Substitutions in a minibinder against a DUF5655 domain-containing protein

The target is a DUF5655 domain-containing protein from Alphaproteobacteria.

Target sequence: MTDSAEASLELIIERIEREYSNFSVSSRWGRRQLMLDRKMFATFSELDMSFKLGEDQLRQAYSIDGAETWNPKGRKNPPRSWVMVPVSQNRHWMPLALEAAEYLSKSGS

Starting binder sequence: MSRELLRRLLEFMERNSQSLSYREGRRELERWLRENGPSPEERRAFERMFEEQAFGPGMLDEFEDD

Here is the predicted structure of the unmutated complex.
Amino acid sequence: MTDSAEASLELIIERIEREYSNFSVSSRWGRRQLMLDRKMFATFSELDMSFKLGEDQLRQAYSIDGAETWNPKGRKNPPRSWVMVPVSQNRHWMPLALEAAEYLSKSGS
Amino acid sequence: MSRELLRRLLEFMERNSQSLSYREGRRELERWLRENGPSPEERRAFERMFEEQAFGPGMLDEFEDD
Repeated sequence: MTDSAEASLELIIERIEREYSNFSVSSRWGRRQLMLDRKMFATFSELDMSFKLGEDQLRQAYSIDGAETWNPKGRKNPPRSWVMVPVSQNRHWMPLALEAAEYLSKSGS
Repeated sequence: MSRELLRRLLEFMERNSQSLSYREGRRELERWLRENGPSPEERRAFERMFEEQAFGPGMLDEFEDD
């Protein structure tokens, strides 16, 4: 298990739990899904995390080395609202997770 | 859709979802589908159910909706 990746995720979960009473995490097939009211805003694997962001934060996230549109199904035109950030850049995961949670919380009413 | 095949699929996923990665799960699902012989329609539904577990509820709507 990648110690750095799991440690980063544990801190993110602890931080979000304190702020959002509707937060939950599920784990299946080697992935964890971070959710508000059962709607996913981020997902984790040992290799990367992906985040659903608004336009401004998404554009900024693409400046991170190795970041790319999350395209788990290999589609020609994947939705562009999800960015994948590799574990080599995991120092960015916490702020992106907070941004993604905030974005979902403002749009989920 | 066959209720018995659906029950077997759910059992397959329950047995394996905590121990296999996505790639391993995909491979085992393909083997399971060959062994159980679902109709083409059932196969598509079962594959969708697996993907929904792996990527979270509602995620597939994002990839299918405009």

Every structure here is predicted, and every statement about binding is inferred from those models rather than measured.

The first design carries p.Phe55His in helix 3 of the binder, where the phenylalanine rests against target Arg31, Trp70 and Pro72. Predicted binding is weaker, so the starting sequence remains the working design. His55 keeps only Pro72, and binder Pro57 loses target Met35. The smaller, more polar ring probably suits this largely nonpolar patch less well.

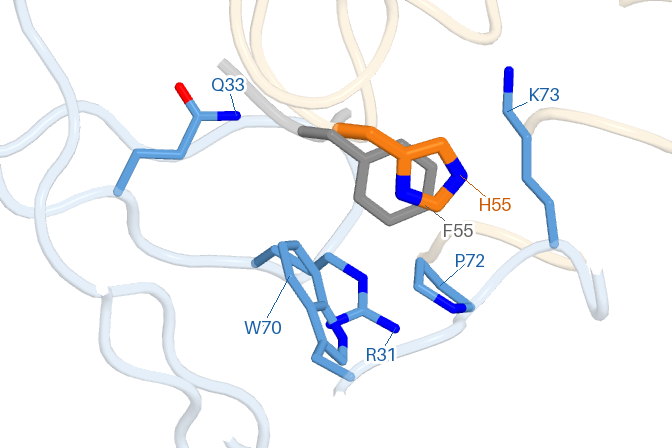
The p.Phe55His site, with the old side chain in gray, the new one in orange, and target Arg31, Gln33, Trp70, Pro72 and Lys73 in blue. Throughout, dashed lines are the polar contacts of just the one model drawn; the description keeps to bonds found in a majority of the models.

In the binder's C-terminal loop, p.Glu64Asp shortens an acidic side chain that only grazes target Arg75. The design scores level with the working design and is not kept. Asp64 makes no lasting target contact, which suggests that the glutamate's touch contributes little.

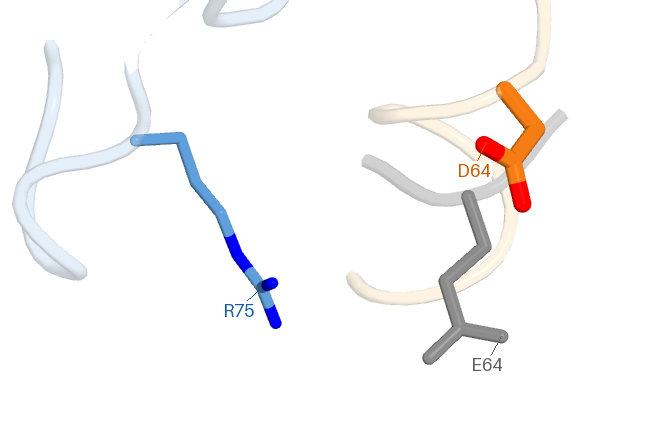
The p.Glu64Asp site with target Arg75.

The substitution p.Tyr22Phe removes a hydroxyl from a helix 2 residue whose backbone hydrogen bonds to the backbone of target Trp29. Predicted binding is essentially unchanged, and tyrosine stays. Phe22 makes the same bond, which does not involve the hydroxyl.

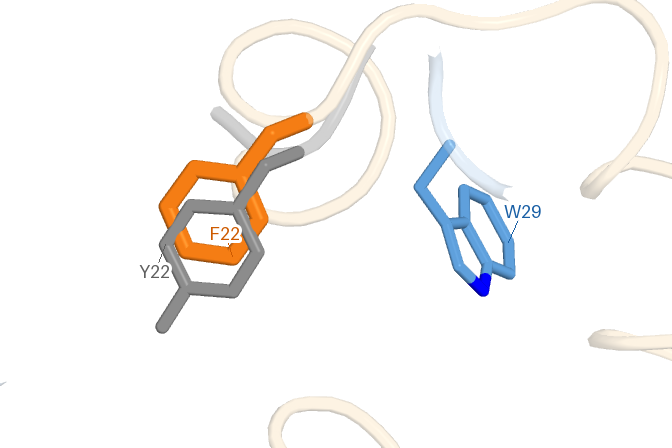
The p.Tyr22Phe site with target Trp29.

In helix 1, p.Asn16Ile replaces a polar residue lying against target Trp29. This design scores below the working design. Ile16 still touches the tryptophan, but binder Pro57 loses target Met35. Isoleucine branches close to the backbone and may fit awkwardly, although the local contacts do not establish that.

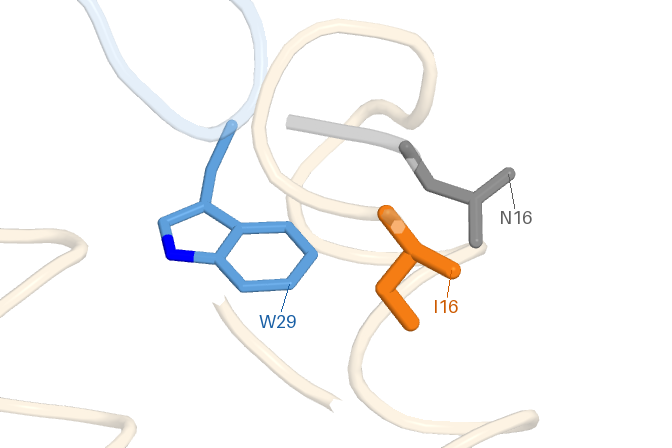
Target Trp29 and the binder's p.Asn16Ile substitution.

One helical turn earlier, p.Met13Tyr exchanges a methionine that also leans on target Trp29. Predicted binding weakens. Tyr13 retains the contact, so no lost partner explains the result; a flexible methionine may simply settle around the indole ring better than a rigid aromatic does.

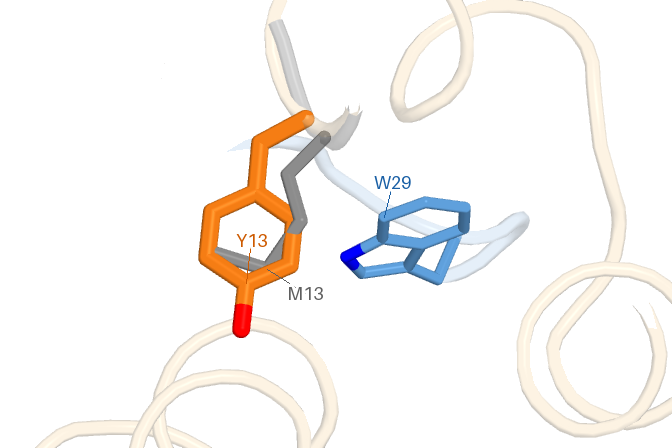
Close-up of p.Met13Tyr with target Trp29.

With p.Leu20Glu, a charge enters the loop between binder helices 1 and 2. The leucine lies against target Trp29 and shares a backbone hydrogen bond with target Gly30. The result is weaker predicted binding. Glu20 has no stable partner, and the binder shifts: its Gln18, Tyr22 and Gln53 lose contacts with target Ser27, Trp29 and Arg28, respectively, while its Phe55, Met59 and Leu60 gain target Gln33, Met35 and Trp70. A carboxylate is probably a poor replacement for nonpolar cover on the tryptophan.

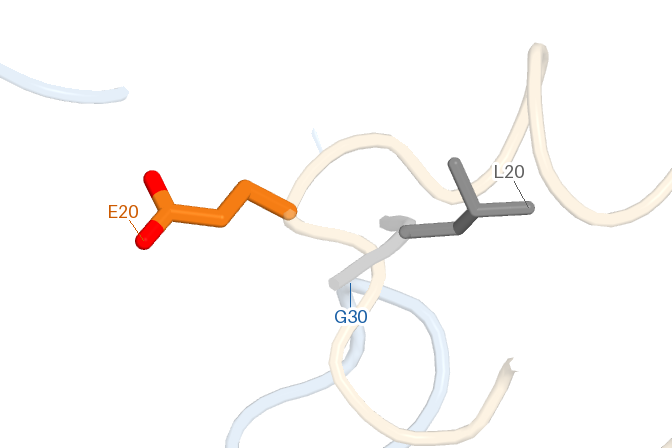
The p.Leu20Glu site with target Gly30, the earlier binder superimposed on the variant's pose.

At the same position, p.Leu20Ala trims the side chain that meets target Trp29 to a methyl group. The design scores far below the working design, and the binder can no longer be placed reliably. Since both glutamate and alanine fall short, the site seems to need bulk as well as nonpolar character.

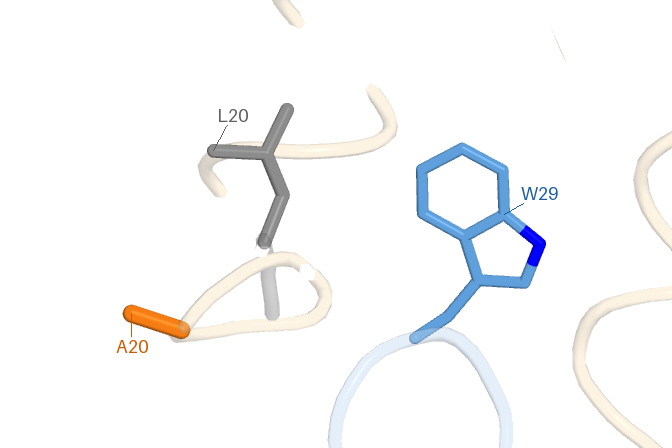
The p.Leu20Ala site with target Trp29, the variant superimposed on the earlier design's pose.

Nearby, p.Gln18Ile replaces a loop glutamine that hydrogen bonds to the backbone of target Ser27. Binding is predicted to be weaker. Ile18 finds no consistent contact, and the binder moves. Its Met13 and Asn16 leave target Trp29 and its Ser17 leaves Arg28, while its Leu10, Ser21 and Met59 pick up target Trp29, Asp48 and Met35, respectively. The glutamine's bond, which an isoleucine side chain cannot make, may hold helix 1 in register.

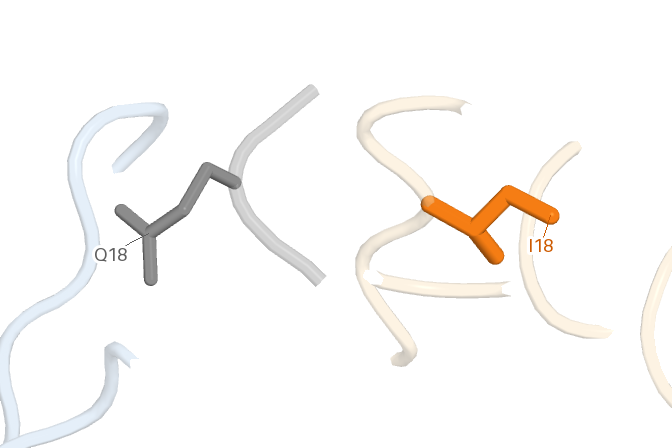
The p.Gln18Ile site, with the earlier binder superimposed on the variant's pose.

The substitution p.Tyr22His puts a smaller ring on the residue that pairs its backbone with target Trp29. It scores about the same as the working design and is not adopted. The bond persists, as with phenylalanine, so the choice of ring appears to matter little.

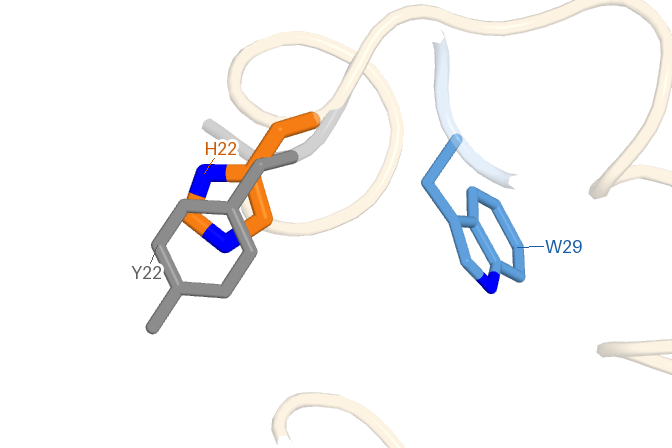
Close-up of p.Tyr22His with target Trp29.

Back in helix 1, p.Asn16Leu changes the asparagine beside target Trp29. Predicted binding holds steady, and asparagine stays. Leu16 touches the tryptophan, and binder Glu62 gains target Pro79. Leucine is tolerated where its isomer isoleucine is not, which points to shape rather than lost polarity as isoleucine's problem.

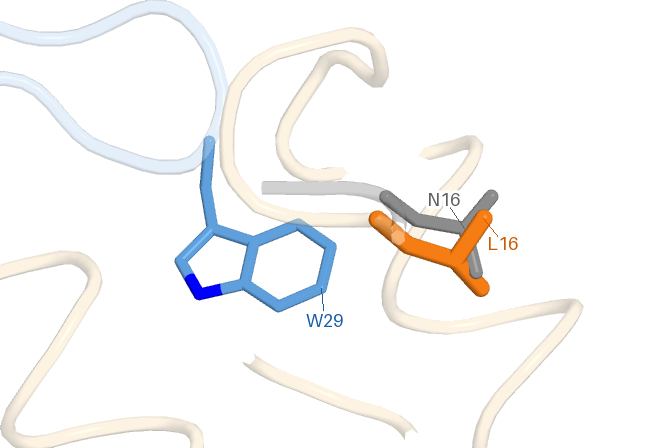
Target Trp29 and the binder's p.Asn16Leu substitution.

In helix 3, p.Phe50Thr swaps an aromatic neighbor of target Trp29 for a small polar residue. Predicted binding is much weaker, and the model gives no trustworthy arrangement of the complex. Phe50 likely forms a wall of the pocket around the tryptophan, which threonine is too small to rebuild.

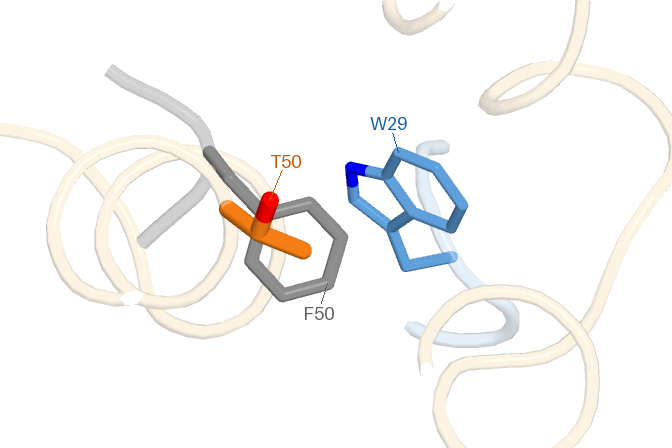
The p.Phe50Thr site with target Trp29.

A turn along, p.Gln53Trp replaces a glutamine that lies against target Arg28 and hydrogen bonds to target Trp29. This design falls far below the working design. No dependable binding position emerges, possibly because the bulky indole neither fits the space nor reproduces the amide's bond.

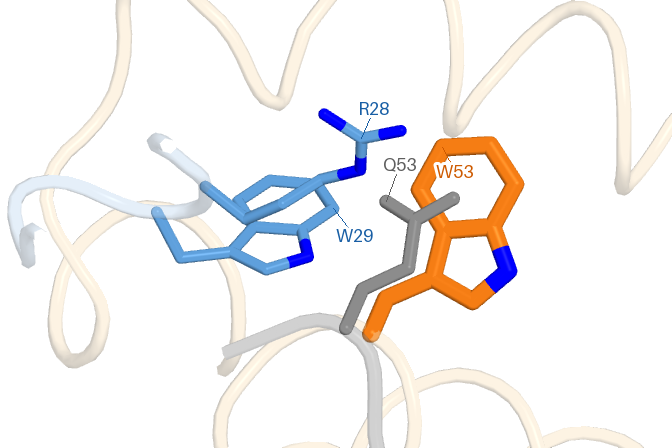
The p.Gln53Trp site with target Arg28 and Trp29.

With p.Gln53Arg, that same partner of target Arg28 and Trp29 becomes positively charged. Modelled binding is far weaker. Arg53 loses both interactions and makes only a backbone hydrogen bond to target Gln33; binder Phe55 and Pro57 also lose target Arg31 and Met35. Repulsion from Arg28 may contribute, but the two replacements together suggest a need for glutamine's size and hydrogen bonding.

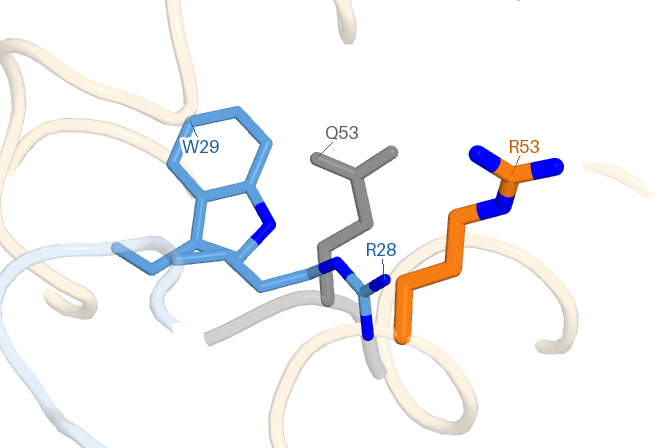
Close-up of p.Gln53Arg with target Arg28 and Trp29.

In the C-terminal loop, p.Glu64Pro replaces the glutamate that brushes target Arg75. Predicted binding is stronger, and this becomes the working design. Pro64 itself hardly meets Arg75, but its neighbors rearrange. Binder Phe63 gains target Trp70, and binder Met59 leaves target Met40, Trp70 and Trp82 for Lys73. Proline restricts the backbone as glutamate and aspartate do not, so the benefit may come from shaping the loop.

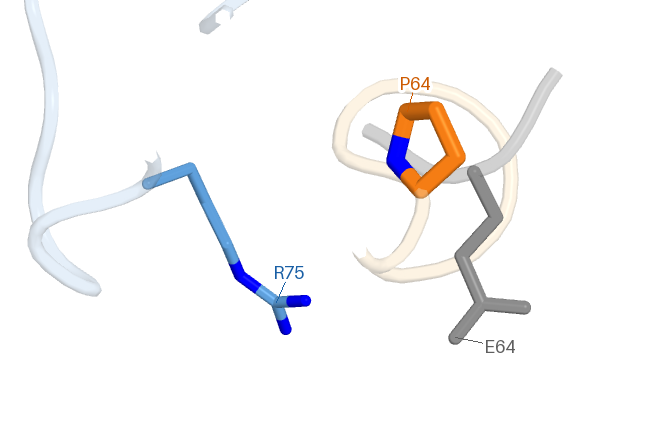
The p.Glu64Pro site with target Arg75.

On this background, p.Asp65Trp replaces a loop aspartate that forms a salt bridge with target Arg75. It scores below the working design. Trp65 lies against target Lys73, binder Met59 moves from Lys73 back to Trp70, and binder Glu62 gains a hydrogen bond to target Ser81. These contacts apparently do not repay the lost charge pair and the disturbance to the loop.

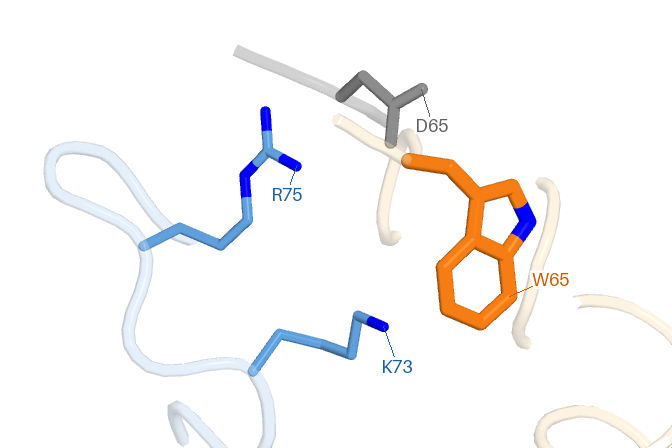
The p.Asp65Trp site with target Lys73 and Arg75.

The substitution p.Met59Tyr changes the loop methionine that now rests on target Lys73. The design scores above the working design and takes its place, carrying Pro64 along. Tyr59 keeps Lys73 and adds target Trp70 and Pro72. Its broad ring probably offers these aromatic and proline rings a better packing surface than a slender methionine does.

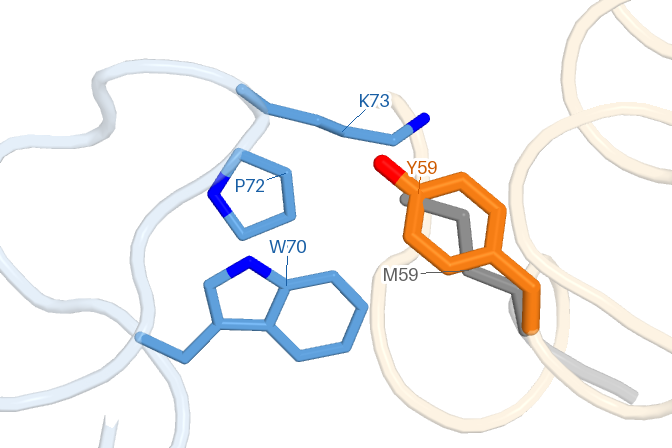
The p.Met59Tyr site with target Trp70, Pro72 and Lys73.

In helix 3, p.Phe55Leu makes the residue facing target Arg31, Trp70 and Pro72 aliphatic. Predicted binding strengthens, and Leu55 joins the working design. It touches target Pro72 and Lys73. Binder Gln53 gains a backbone hydrogen bond to target Gln33, binder Pro57 reaches target Met40, and binder Tyr59 trades target Lys73 for Pro79, while binder Phe63 releases target Trp70 and Pro72. Leucine may give its neighbors room while remaining nonpolar, unlike histidine, though the two are tested on different backgrounds.

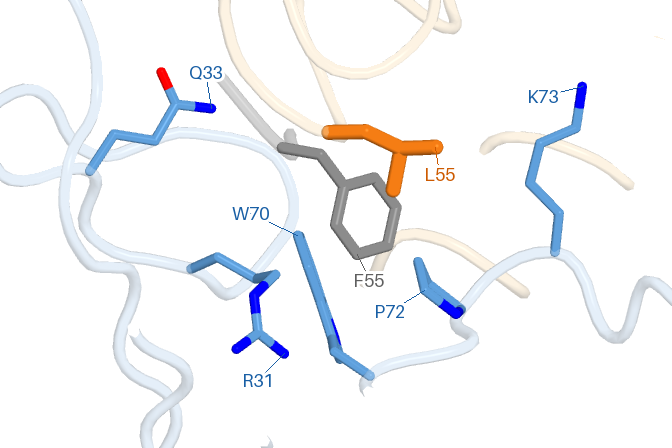
The p.Phe55Leu site with target Arg31, Gln33, Trp70, Pro72 and Lys73.

The substitution p.Asp65Arg reverses the charge of a residue that, in the current working design, no longer has a regular target partner. Predicted binding is about the same, and aspartate stays. Arg65 is also unengaged, which may explain why charge matters little on this background.

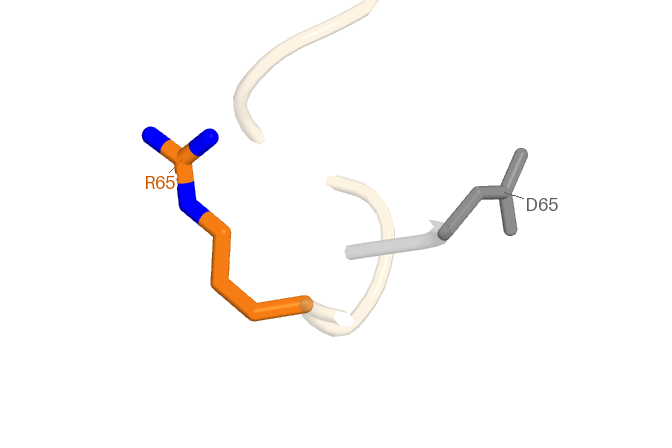
The p.Asp65Arg site, with the earlier binder superimposed on the variant's pose.

The best design overall is p.Phe55Leu/p.Met59Tyr/p.Glu64Pro. Its predicted binding is far stronger than that of the starting binder, and its interface is modelled with confidence.

Final binder sequence: MSRELLRRLLEFMERNSQSLSYREGRRELERWLRENGPSPEERRAFERMFEEQALGPGYLDEFPDD

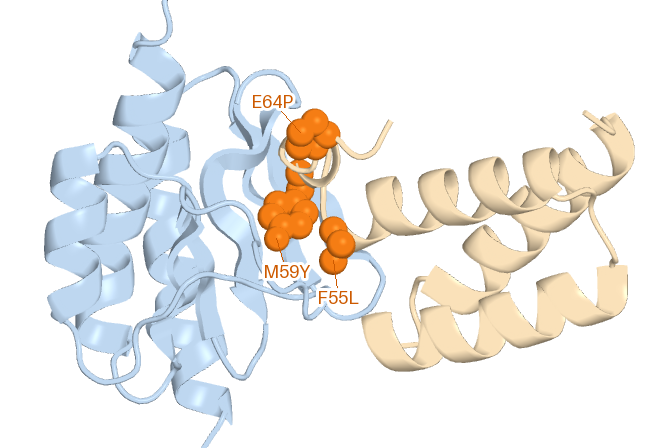
The whole final complex, with the target in pale blue, the binder in pale orange, and side chains that differ from the start as orange spheres.

The predictions favor a binder that closely surrounds target Trp29, here with Met13, Asn16, Ser17, Leu20, Phe50 and Ala54. They prefer large nonpolar side chains at binder positions 20 and 50, flexible methionine over tyrosine at 13, and asparagine or leucine over isoleucine at 16. Hydrogen bonds appear to align this pocket: binder Gln18 bonds to target Ser27, while binder Gln53 and the backbones of Ser17 and Tyr22 bond to target Trp29. Both glutamines are worth keeping, whereas position 22 accepts each ring tried.

A second target surface, including Met35, Met40, Trp70, Pro72, Pro79 and Trp82, takes nonpolar packing from binder Leu55, Pro57, Tyr59 and Phe63. Beside them, binder Glu62 forms a salt bridge with target Lys52 and hydrogen bonds to Ser81 and Trp82, although positions 57, 62 and 63 are untested. Here the models favor leucine at 55, an aromatic ring at 59 and proline at 64, and disfavor histidine at 55 and tryptophan at 65. The changes most to avoid, by these predictions, lie around target Trp29: shrinking binder Leu20 or Phe50, or putting a bulky or positively charged side chain in place of Gln53.